Client: The target is a DUF736 domain-containing protein from Nitrobacteraceae.

Target sequence: MIIGNFTYDKKADTYAGDITTLTFQRGEVQIRPAEKTGAAKEPDYRIVTQTPNGTVEFGAAWDRKSEAGKSFLSVQIDDPALGEPLNAALFVTENGKGATLIWSRYKKKTVSD

Starting binder: GNADEEEIIEVFADFLRFMAREEAEEAGDEDDEWDDETEADIRREAREMLRYLQRNYSTRQLRRILGLD

Backbone model:
């Protein structure tokens, strides 16, 4: 499911756009480089939006590479209105100026027994 | 053809593998055991991701969206 569309600014290494699902709709979303501290598993990007009360961070992203060598961002967002964190993949389009956020519901197998 | 679809499926599968590993680490199951059933489930979901998108997008359009061409 496509849930977001972004413009990519190569000079700033920043994505700007929107995220829209049935229950979550946010414009003025930015995916911008995170400061590197050297911590393990630190995000490569932070995801923010603008509110009347200022900038709110609600997600993070990590650089990943497919086995075919295609780079993408693994995106995670969370908010009290979400029942669980939302995970999606962000792919830069062929022309390098856009990016598309694609979501799929993956559930690990039940281990109850 | 099928090779073009398989590349898309592999990209989606790599994303799903990342998600599955992150869930395992958060649950404290970081022993890195990766059985055949987990891999089959991931590839099945990756194929379903592709089929869902193909309702409205051609394989060529999806490759452009994914930056594969």
């Amino acid at each position: 499911m496509i849930i977001g569309n972004f413009t990519y600014d190569k000079k700033a290494d920043t994505y700007a756009g929107d995220i829209t699902t049935l229950t979550f709709q946010r414009g003025e979303v930015q995916i911008r480089p995170a400061e590197k501290t050297g911590a393990a598993k630190e995000p490569d990007y932070r995801i923010v939006t603008q509110t009347p009360n200022g900038t709110v961070e609600f997600g993070a992203a990590w650089d990943r590479k497919s086995e075919a060598g295609k780079s993408f961002l693994s995106v995670q967002i969370d908010d009290p209105a979400l029942g669980e964190p939302l995970n999606a993949a962000l792919f830069v389009t062929e022309n390098g100026k856009g990016a598309t956020l694609i979501w799929s519901r993956y559930k690990k197998k039940t281990v109850s027994d | 053809g099928n090779a073009d679809e398989e590349e898309i499926i592999e990209v989606f599968a790599d994303f799903l593998r990342f998600m599955a590993r992150e869930e395992a680490e958060e649950a404290g199951d970081e022993d890195d055991e990766w059985d055949d059933e987990t891999e089959a489930d991931i590839r099945r979901e990756a194929r379903e991701m592709l089929r869902y998108l193909q309702r409205n997008y051609s394989t060529r359009q999806l490759r452009r969206i994914l930056g594969l061409d």

Consultant: Every structure and outcome here is a computed prediction, with no experiment to confirm it.

Client: Would one expect weaker binding with histidine in place of the binder's Met19, tyrosine in place of Met49 and phenylalanine in place of Ile65?

Consultant: Yes, weaker binding is predicted. The original side chains meet target Asn87 and Tyr106, Ser104, and Thr100, respectively. The three rings may fit poorly, but no reliable bound structure emerges to show it. The starting design remains the incumbent.

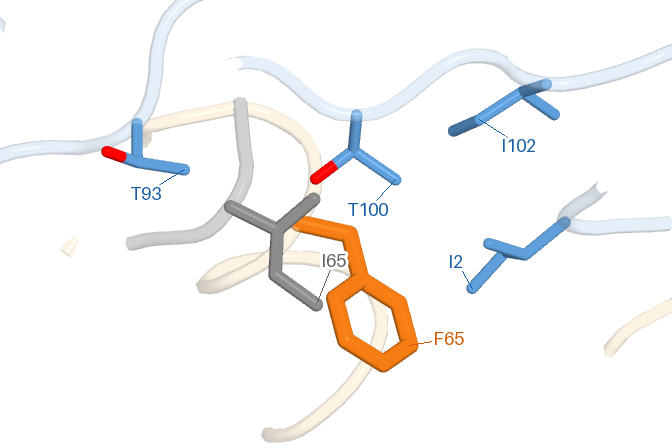
Phenylalanine in place of Ile65 near target Ile2 and Thr100, with the old side chain gray, the new orange and target residues blue. The close-ups each come from a single predicted structure, whose polar contacts are dashed; the description keeps to bonds found in a majority of the models.

Client: Is a design with methionine in place of Phe18 and glutamine in place of Leu53 a stronger or weaker candidate?

Consultant: Weaker, the prediction suggests. Met18 keeps target Arg64 and Ser74 and adds Phe72. However, Leu53 touches target Met1, Ile2 and Ile102, while Gln53 retains only Met1. Losing nonpolar contact without gaining a hydrogen bond may be the cost.

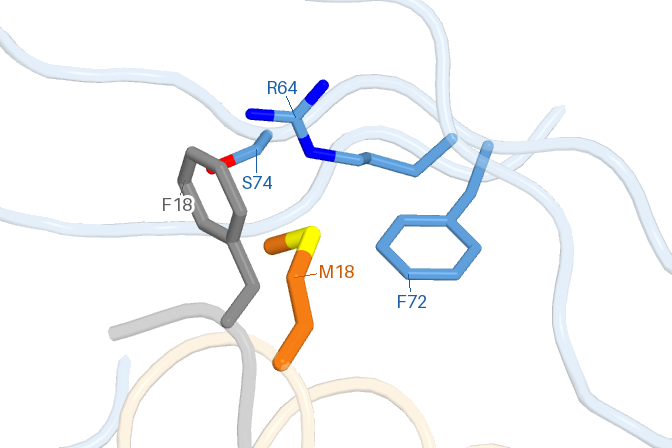
Methionine in place of Phe18, with target Arg64, Phe72 and Ser74.

Client: Does valine in place of both Phe18 and Ile42 raise, lower or preserve predicted binding?

Consultant: It is predicted to raise it, making this the incumbent. Val18 keeps target Arg64 and trades Ser74 for Phe72, while Val42 still meets target Tyr106. Binder Glu22 now hydrogen-bonds to that serine, perhaps using room the ring vacates, and binder Glu23 forms a salt bridge with target Lys107.

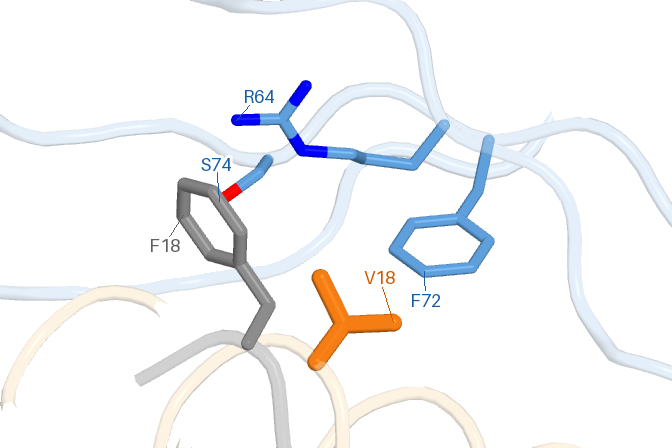
Valine in place of Phe18, with target Arg64, Phe72 and Ser74.

Client: Is a design with glutamine in place of Arg21 and methionine in place of Ile65 expected to bind less well than the incumbent?

Consultant: No, comparable binding is predicted, so neither is kept. Position 21 has no lasting target contact either way, and Met65 exchanges target Thr100 for Ile2, apparently an even trade.

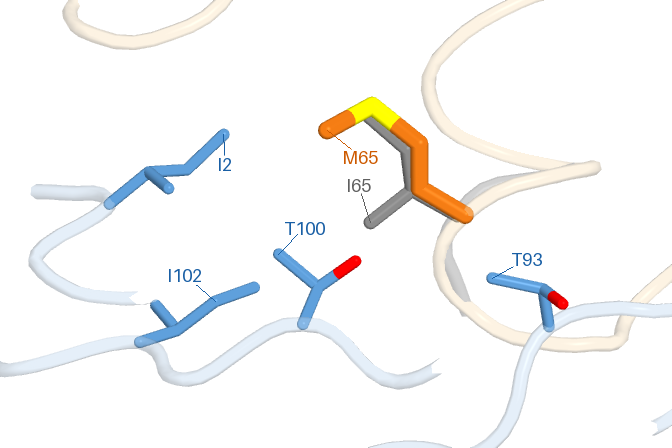
Methionine in place of Ile65, with target Ile2 and Thr100.

Client: Stronger or weaker with tyrosine in place of Phe12 and arginine in place of Ile65?

Consultant: Weaker, as modelled. Arg65 keeps target Thr100, adds Ile2 and hydrogen-bonds to Asn5. But Tyr12 only grazes target Ile102, which Phe12 rests against, and binder Phe15 loses target Phe72. The added hydroxyl may suit this nonpolar patch poorly.

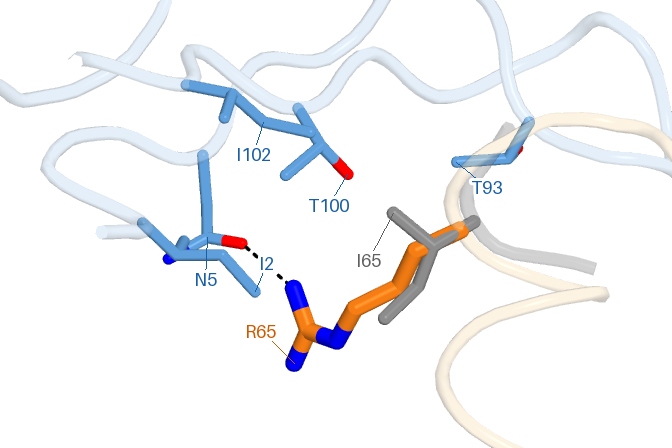
Arginine in place of Ile65, with target Ile2, Asn5 and Thr100.

Client: What happens to computed binding with serine in place of Leu16, leucine in place of Ala20 and tryptophan in place of Leu68?

Consultant: Predicted binding drops sharply, with no dependable bound arrangement. In the incumbent, Leu16 lies against target Tyr106, Ala20 meets Lys108 and Leu68 skims Lys70. Serine offers an aromatic ring little nonpolar surface, though any of the three mutations could be responsible.

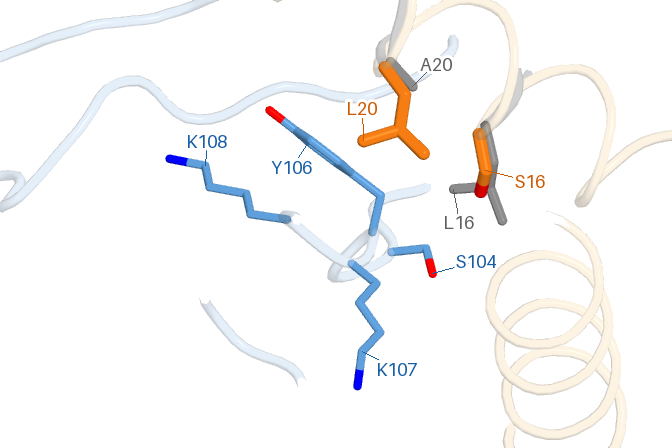
Leucine in place of Ala20 and serine in place of Leu16, with target Tyr106 and Lys108.

Client: Is weaker binding predicted with tryptophan in place of Phe15 and isoleucine in place of Leu66?

Consultant: No, about the same is expected, and the incumbent stays. Trp15 adds target Asn87 and Ser104 to phenylalanine's partners, Phe72, Ala88 and Ala89. Ile66 preserves leucine's contacts with target Lys70 and Phe91. Binder Val18 loses target Phe72 and binder Glu22 its hydrogen bond, possibly offsetting the larger ring's gains.

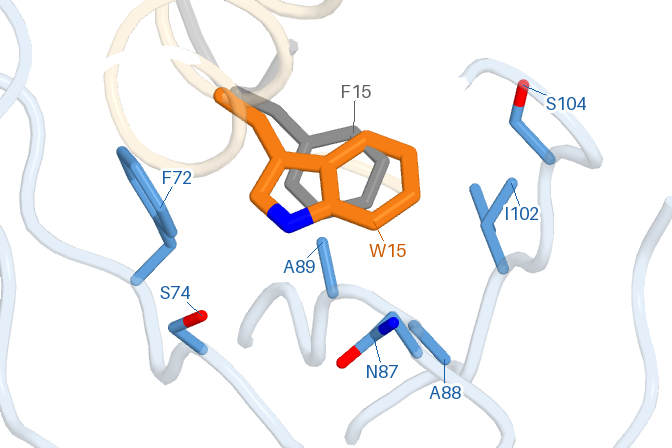
Tryptophan in place of Phe15, with target Phe72, Asn87, Ala88, Ala89 and Ser104.

Client: Do tyrosine in place of Phe12 and phenylalanine in place of Met49 make a stronger or weaker candidate?

Consultant: Much weaker, by prediction. Tyr12 again slips from target Ile102, while Phe49 reaches it and keeps methionine's contact with target Ser104. The backbone hydrogen bond between binder Arg64 and target Glu94 disappears, so the two rings may shift how the binder sits.

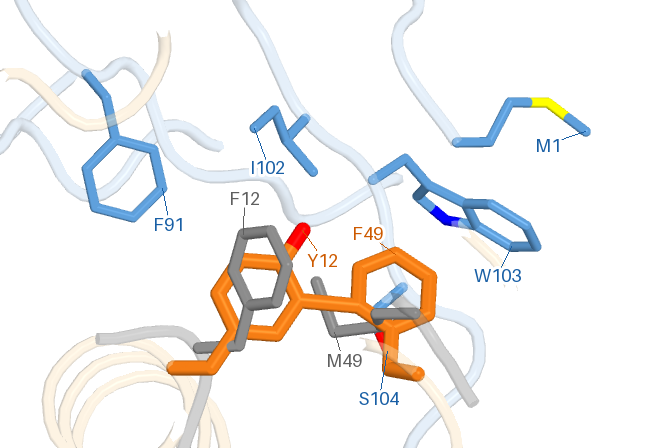
Phenylalanine in place of Met49 and tyrosine in place of Phe12, with target Ile102 and Ser104.

Client: How does modelled binding respond to alanine in place of Phe15, arginine in place of Glu26 and methionine in place of Ile65?

Consultant: Computed binding rises, and all three carry forward. Ala15 keeps only target Phe72, but binder Met19 leaves target Asn87 for Ala88 and Ala89, seemingly filling the ring's space. Arg26 brushes target Gln76 and Asn87, where glutamate has no steady partner. Met65 holds target Thr100 and adds Ile2. Credit cannot go to one mutation.

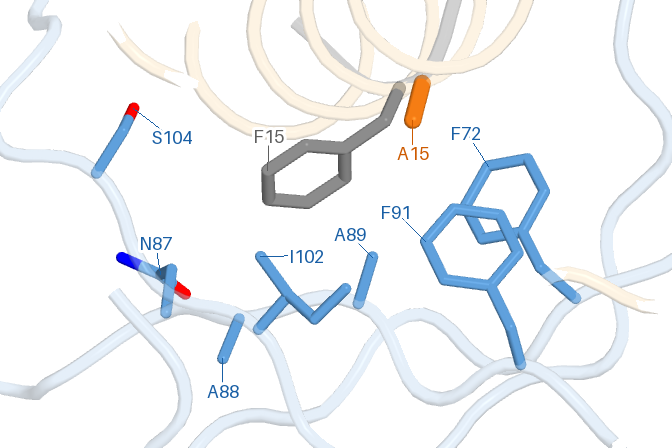
Alanine in place of Phe15, with target Phe72, Ala88 and Ala89.

Client: Would a design with leucine in place of Phe12 and glutamate in place of Leu53 be expected to bind less well?

Consultant: No, better binding is predicted, giving a new incumbent. Leu12 preserves the contact with target Ile102. Glu53 keeps target Ile2, adds Met1 and hydrogen-bonds to Ile2's backbone. A carboxylate accepts such bonds well, which may explain why it seems to suit this spot better than glutamine.

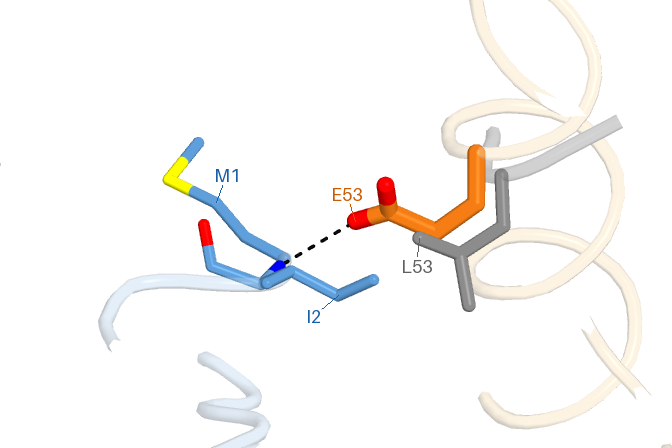
Glutamate in place of Leu53, with target Met1 and Ile2.

Client: Is the candidate stronger or weaker with glycine in place of Asp14 and asparagine in place of Asp69?

Consultant: Stronger, the model suggests, and both are kept. Asp14 touches target Ser66 but sits near the similarly negative Glu67. Glycine gives up most of that contact and probably relieves repulsion. Position 69 only skims target Glu94 either way, though removing its charge may help too.

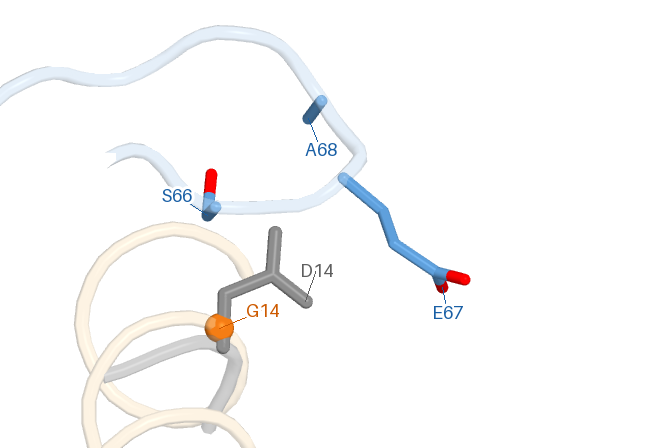
Glycine in place of Asp14, with target Ser66 and Glu67.

Client: Do proline in place of Asp32 and asparagine in place of Tyr52 raise, lower or preserve computed binding?

Consultant: They preserve it in the prediction, so the incumbent stands. Pro32 forfeits a salt bridge with target Lys108, and Asn52 loses tyrosine's contact with target Met1. Neither interaction appears essential.

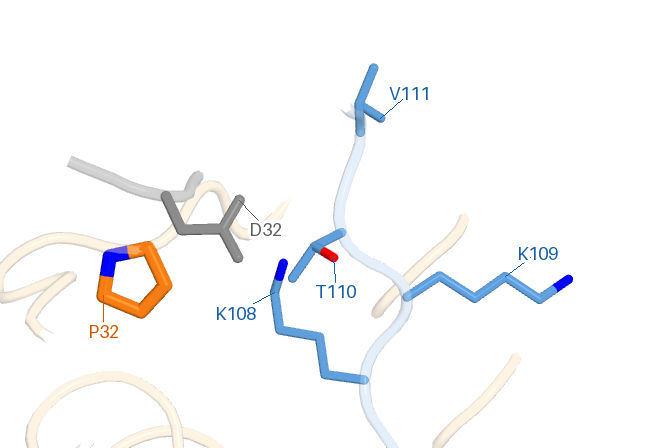
Proline in place of Asp32, with target Lys108 and Lys109.

Client: Would one expect weaker binding with glutamine in place of Glu23 and proline in place of Glu33?

Consultant: No, similar binding is expected, and neither is adopted. Gln23 loses the salt bridge with target Lys107, but binder Arg26 gains a hydrogen bond to target Asn87, perhaps compensating. Pro33 keeps the hydrogen bond to target Lys108, which uses the binder's backbone.

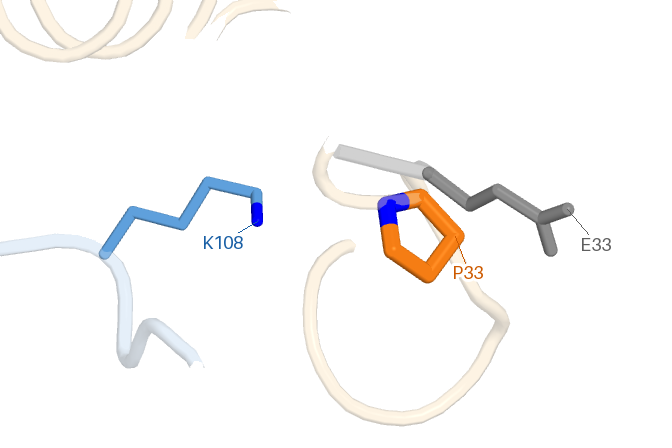
Proline in place of Glu33, with target Lys108.

Client: Stronger or weaker with leucine in place of Val11 and phenylalanine in place of Leu66?

Consultant: Neither; predicted binding is equivalent, leaving the incumbent. Leu11, like valine, meets target Lys70 and Phe91. Phe66 keeps Phe91 and adds target Ile2, Thr100 and Ile102, but backbone hydrogen bonds from binder positions 66 and 67 to Lys70 vanish, plausibly cancelling the gain.

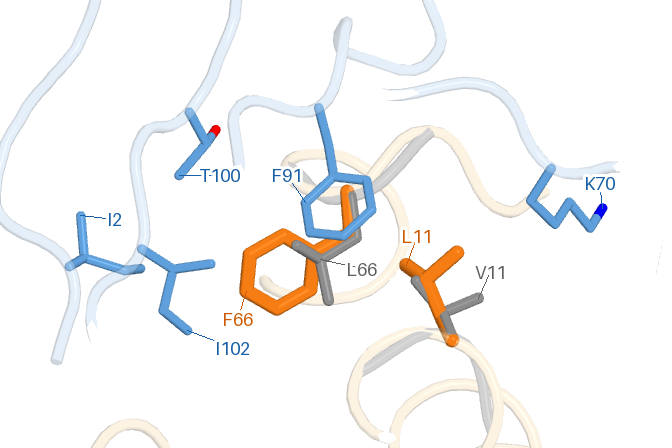
Phenylalanine in place of Leu66 and leucine in place of Val11, with target Ile2, Lys70, Phe91 and Ile102.

Client: Which way does predicted binding go with asparagine in place of Leu16, glycine in place of Asp29 and lysine in place of Glu45?

Consultant: Down, as computed. Asn16 trades contact with target Tyr106 for a hydrogen bond to target Ser104. Lys45 keeps Tyr106 but loses glutamate's bond to that serine, and brings positive charge toward an already basic loop. Gly29 sheds only a faint touch on target Thr110, so the other two are likelier causes.

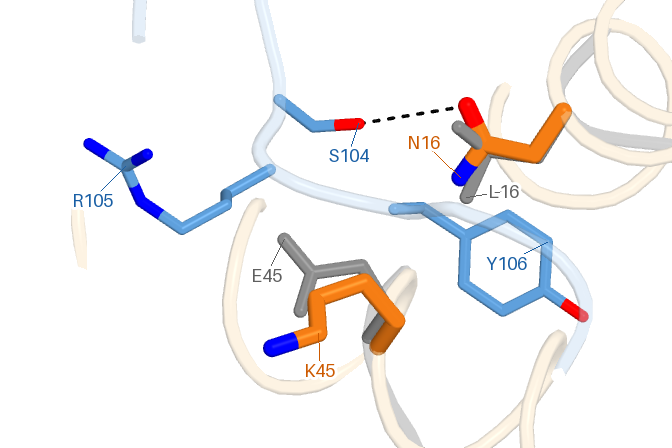
Lysine in place of Glu45 and asparagine in place of Leu16, with target Ser104 and Tyr106.

Client: Is a design with arginine in place of Glu22 and tryptophan in place of Val42 predicted to bind less well than the incumbent?

Consultant: Yes, far weaker binding is expected. Glu22 forms a salt bridge with target Arg64 and a hydrogen bond to Ser74. Arg22 loses both, lying against target Trp62 with its positive charge near Arg64. Trp42 scarcely reaches target Tyr106, which valine contacts well. Repulsion and excess bulk may both contribute.

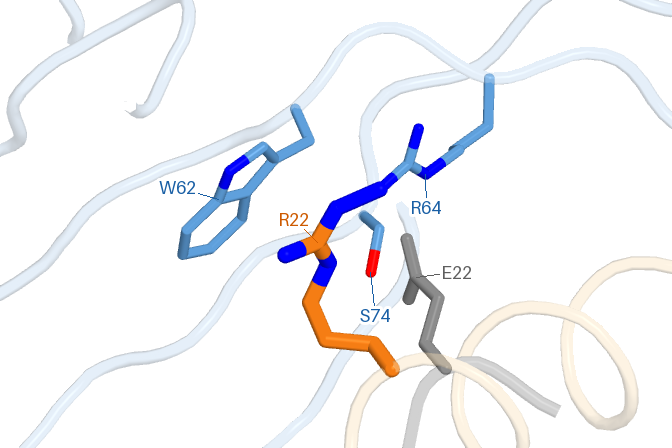
Arginine in place of Glu22, with target Trp62, Arg64 and Ser74.

Client: Do aspartate in place of Glu23, threonine in place of Asp29 and arginine in place of Glu37 make a stronger or weaker candidate?

Consultant: Far weaker, by prediction. The shorter Asp23 misses target Lys107, and Thr29 loses a faint contact with Thr110. Glu37 grazes target Lys109, whereas Arg37 lies against Tyr106. Binder Ala20, Asp32 and Glu33 all release target Lys108. Since Gln23 also loses Lys107 without evident cost, wider disruption along this basic loop seems the likelier explanation.

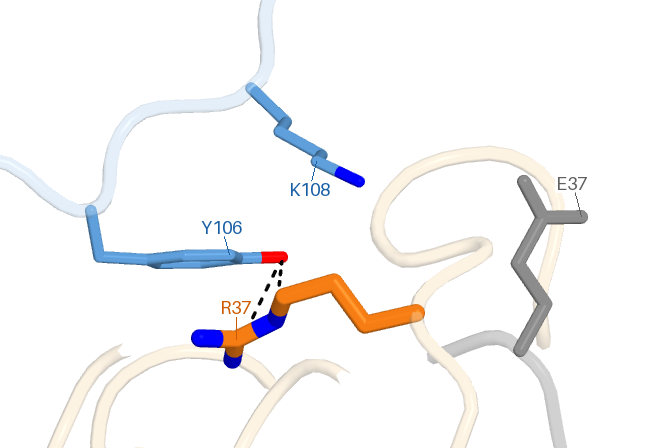
Arginine in place of Glu37, with target Tyr106 and Lys108 and the old binder overlaid on the new pose.

Client: Do leucine in place of Glu37 and arginine in place of Glu45 raise, lower or preserve modelled binding?

Consultant: They are predicted to lower it. Leu37 only brushes target Tyr106 and Lys108. Arg45 hydrogen-bonds to the backbone of target Arg105 but abandons Ser104 and Tyr106, and salt bridges to target Lys41 and Lys108 disappear elsewhere. Again, a basic loop seems to favor an acidic partner.

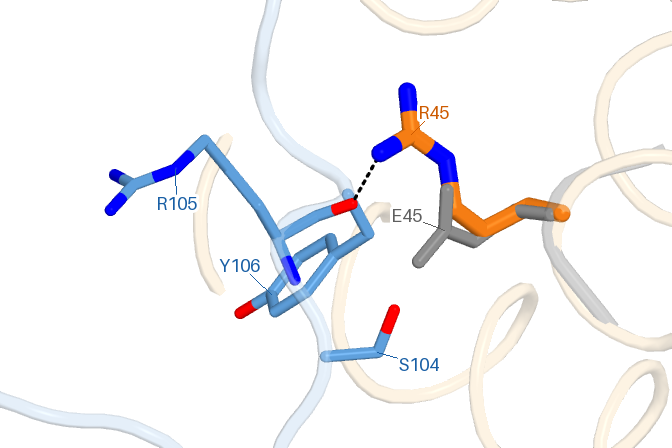
Arginine in place of Glu45, with target Ser104, Arg105 and Tyr106.

Client: Which design is best overall?

Consultant: The incumbent carrying Leu12, Gly14, Ala15, Val18, Arg26, Val42, Glu53, Met65 and Asn69, predicted to bind far better than the start.

Final sequence: GNADEEEIIEVLAGALRVMAREEAERAGDEDDEWDDETEADVRREAREMLRYEQRNYSTRQLRRMLGLN

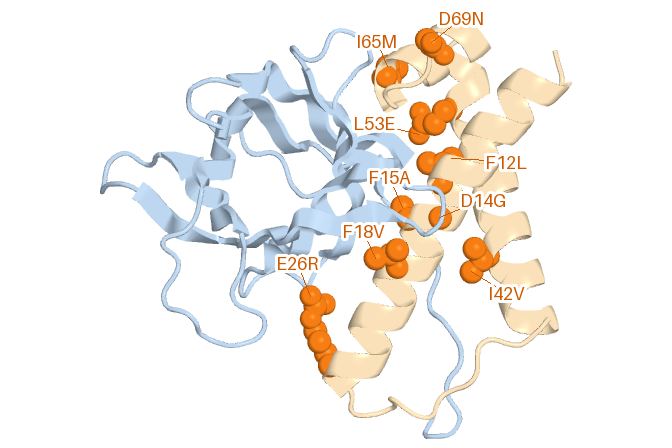
The final complex, with the target pale blue, the binder pale orange and the mutated side chains as orange spheres.

Client: What does this target want from a binder?

Consultant: With mutations always tested in groups, these preferences are inferences. The predictions favor modest nonpolar side chains: binder Ala15 and Val18 against target Phe72, Leu12 and Met49 against Ile102, Met19 over Ala88 and Ala89, and Leu16 and Val42 against Tyr106. Binder Val11 and Leu66 cover target Phe91, and Met65 spans Ile2 and Thr100.

They also favor glutamates at binder position 22 for target Arg64 and Ser74, at 45 for Ser104, and at 53 for the backbone of Met1 and Ile2.

They disfavor negative charge at binder position 14, positive charge at 22, 37 or 45, tyrosine at 12, polar residues at 16, and aromatic rings at 42 or 49.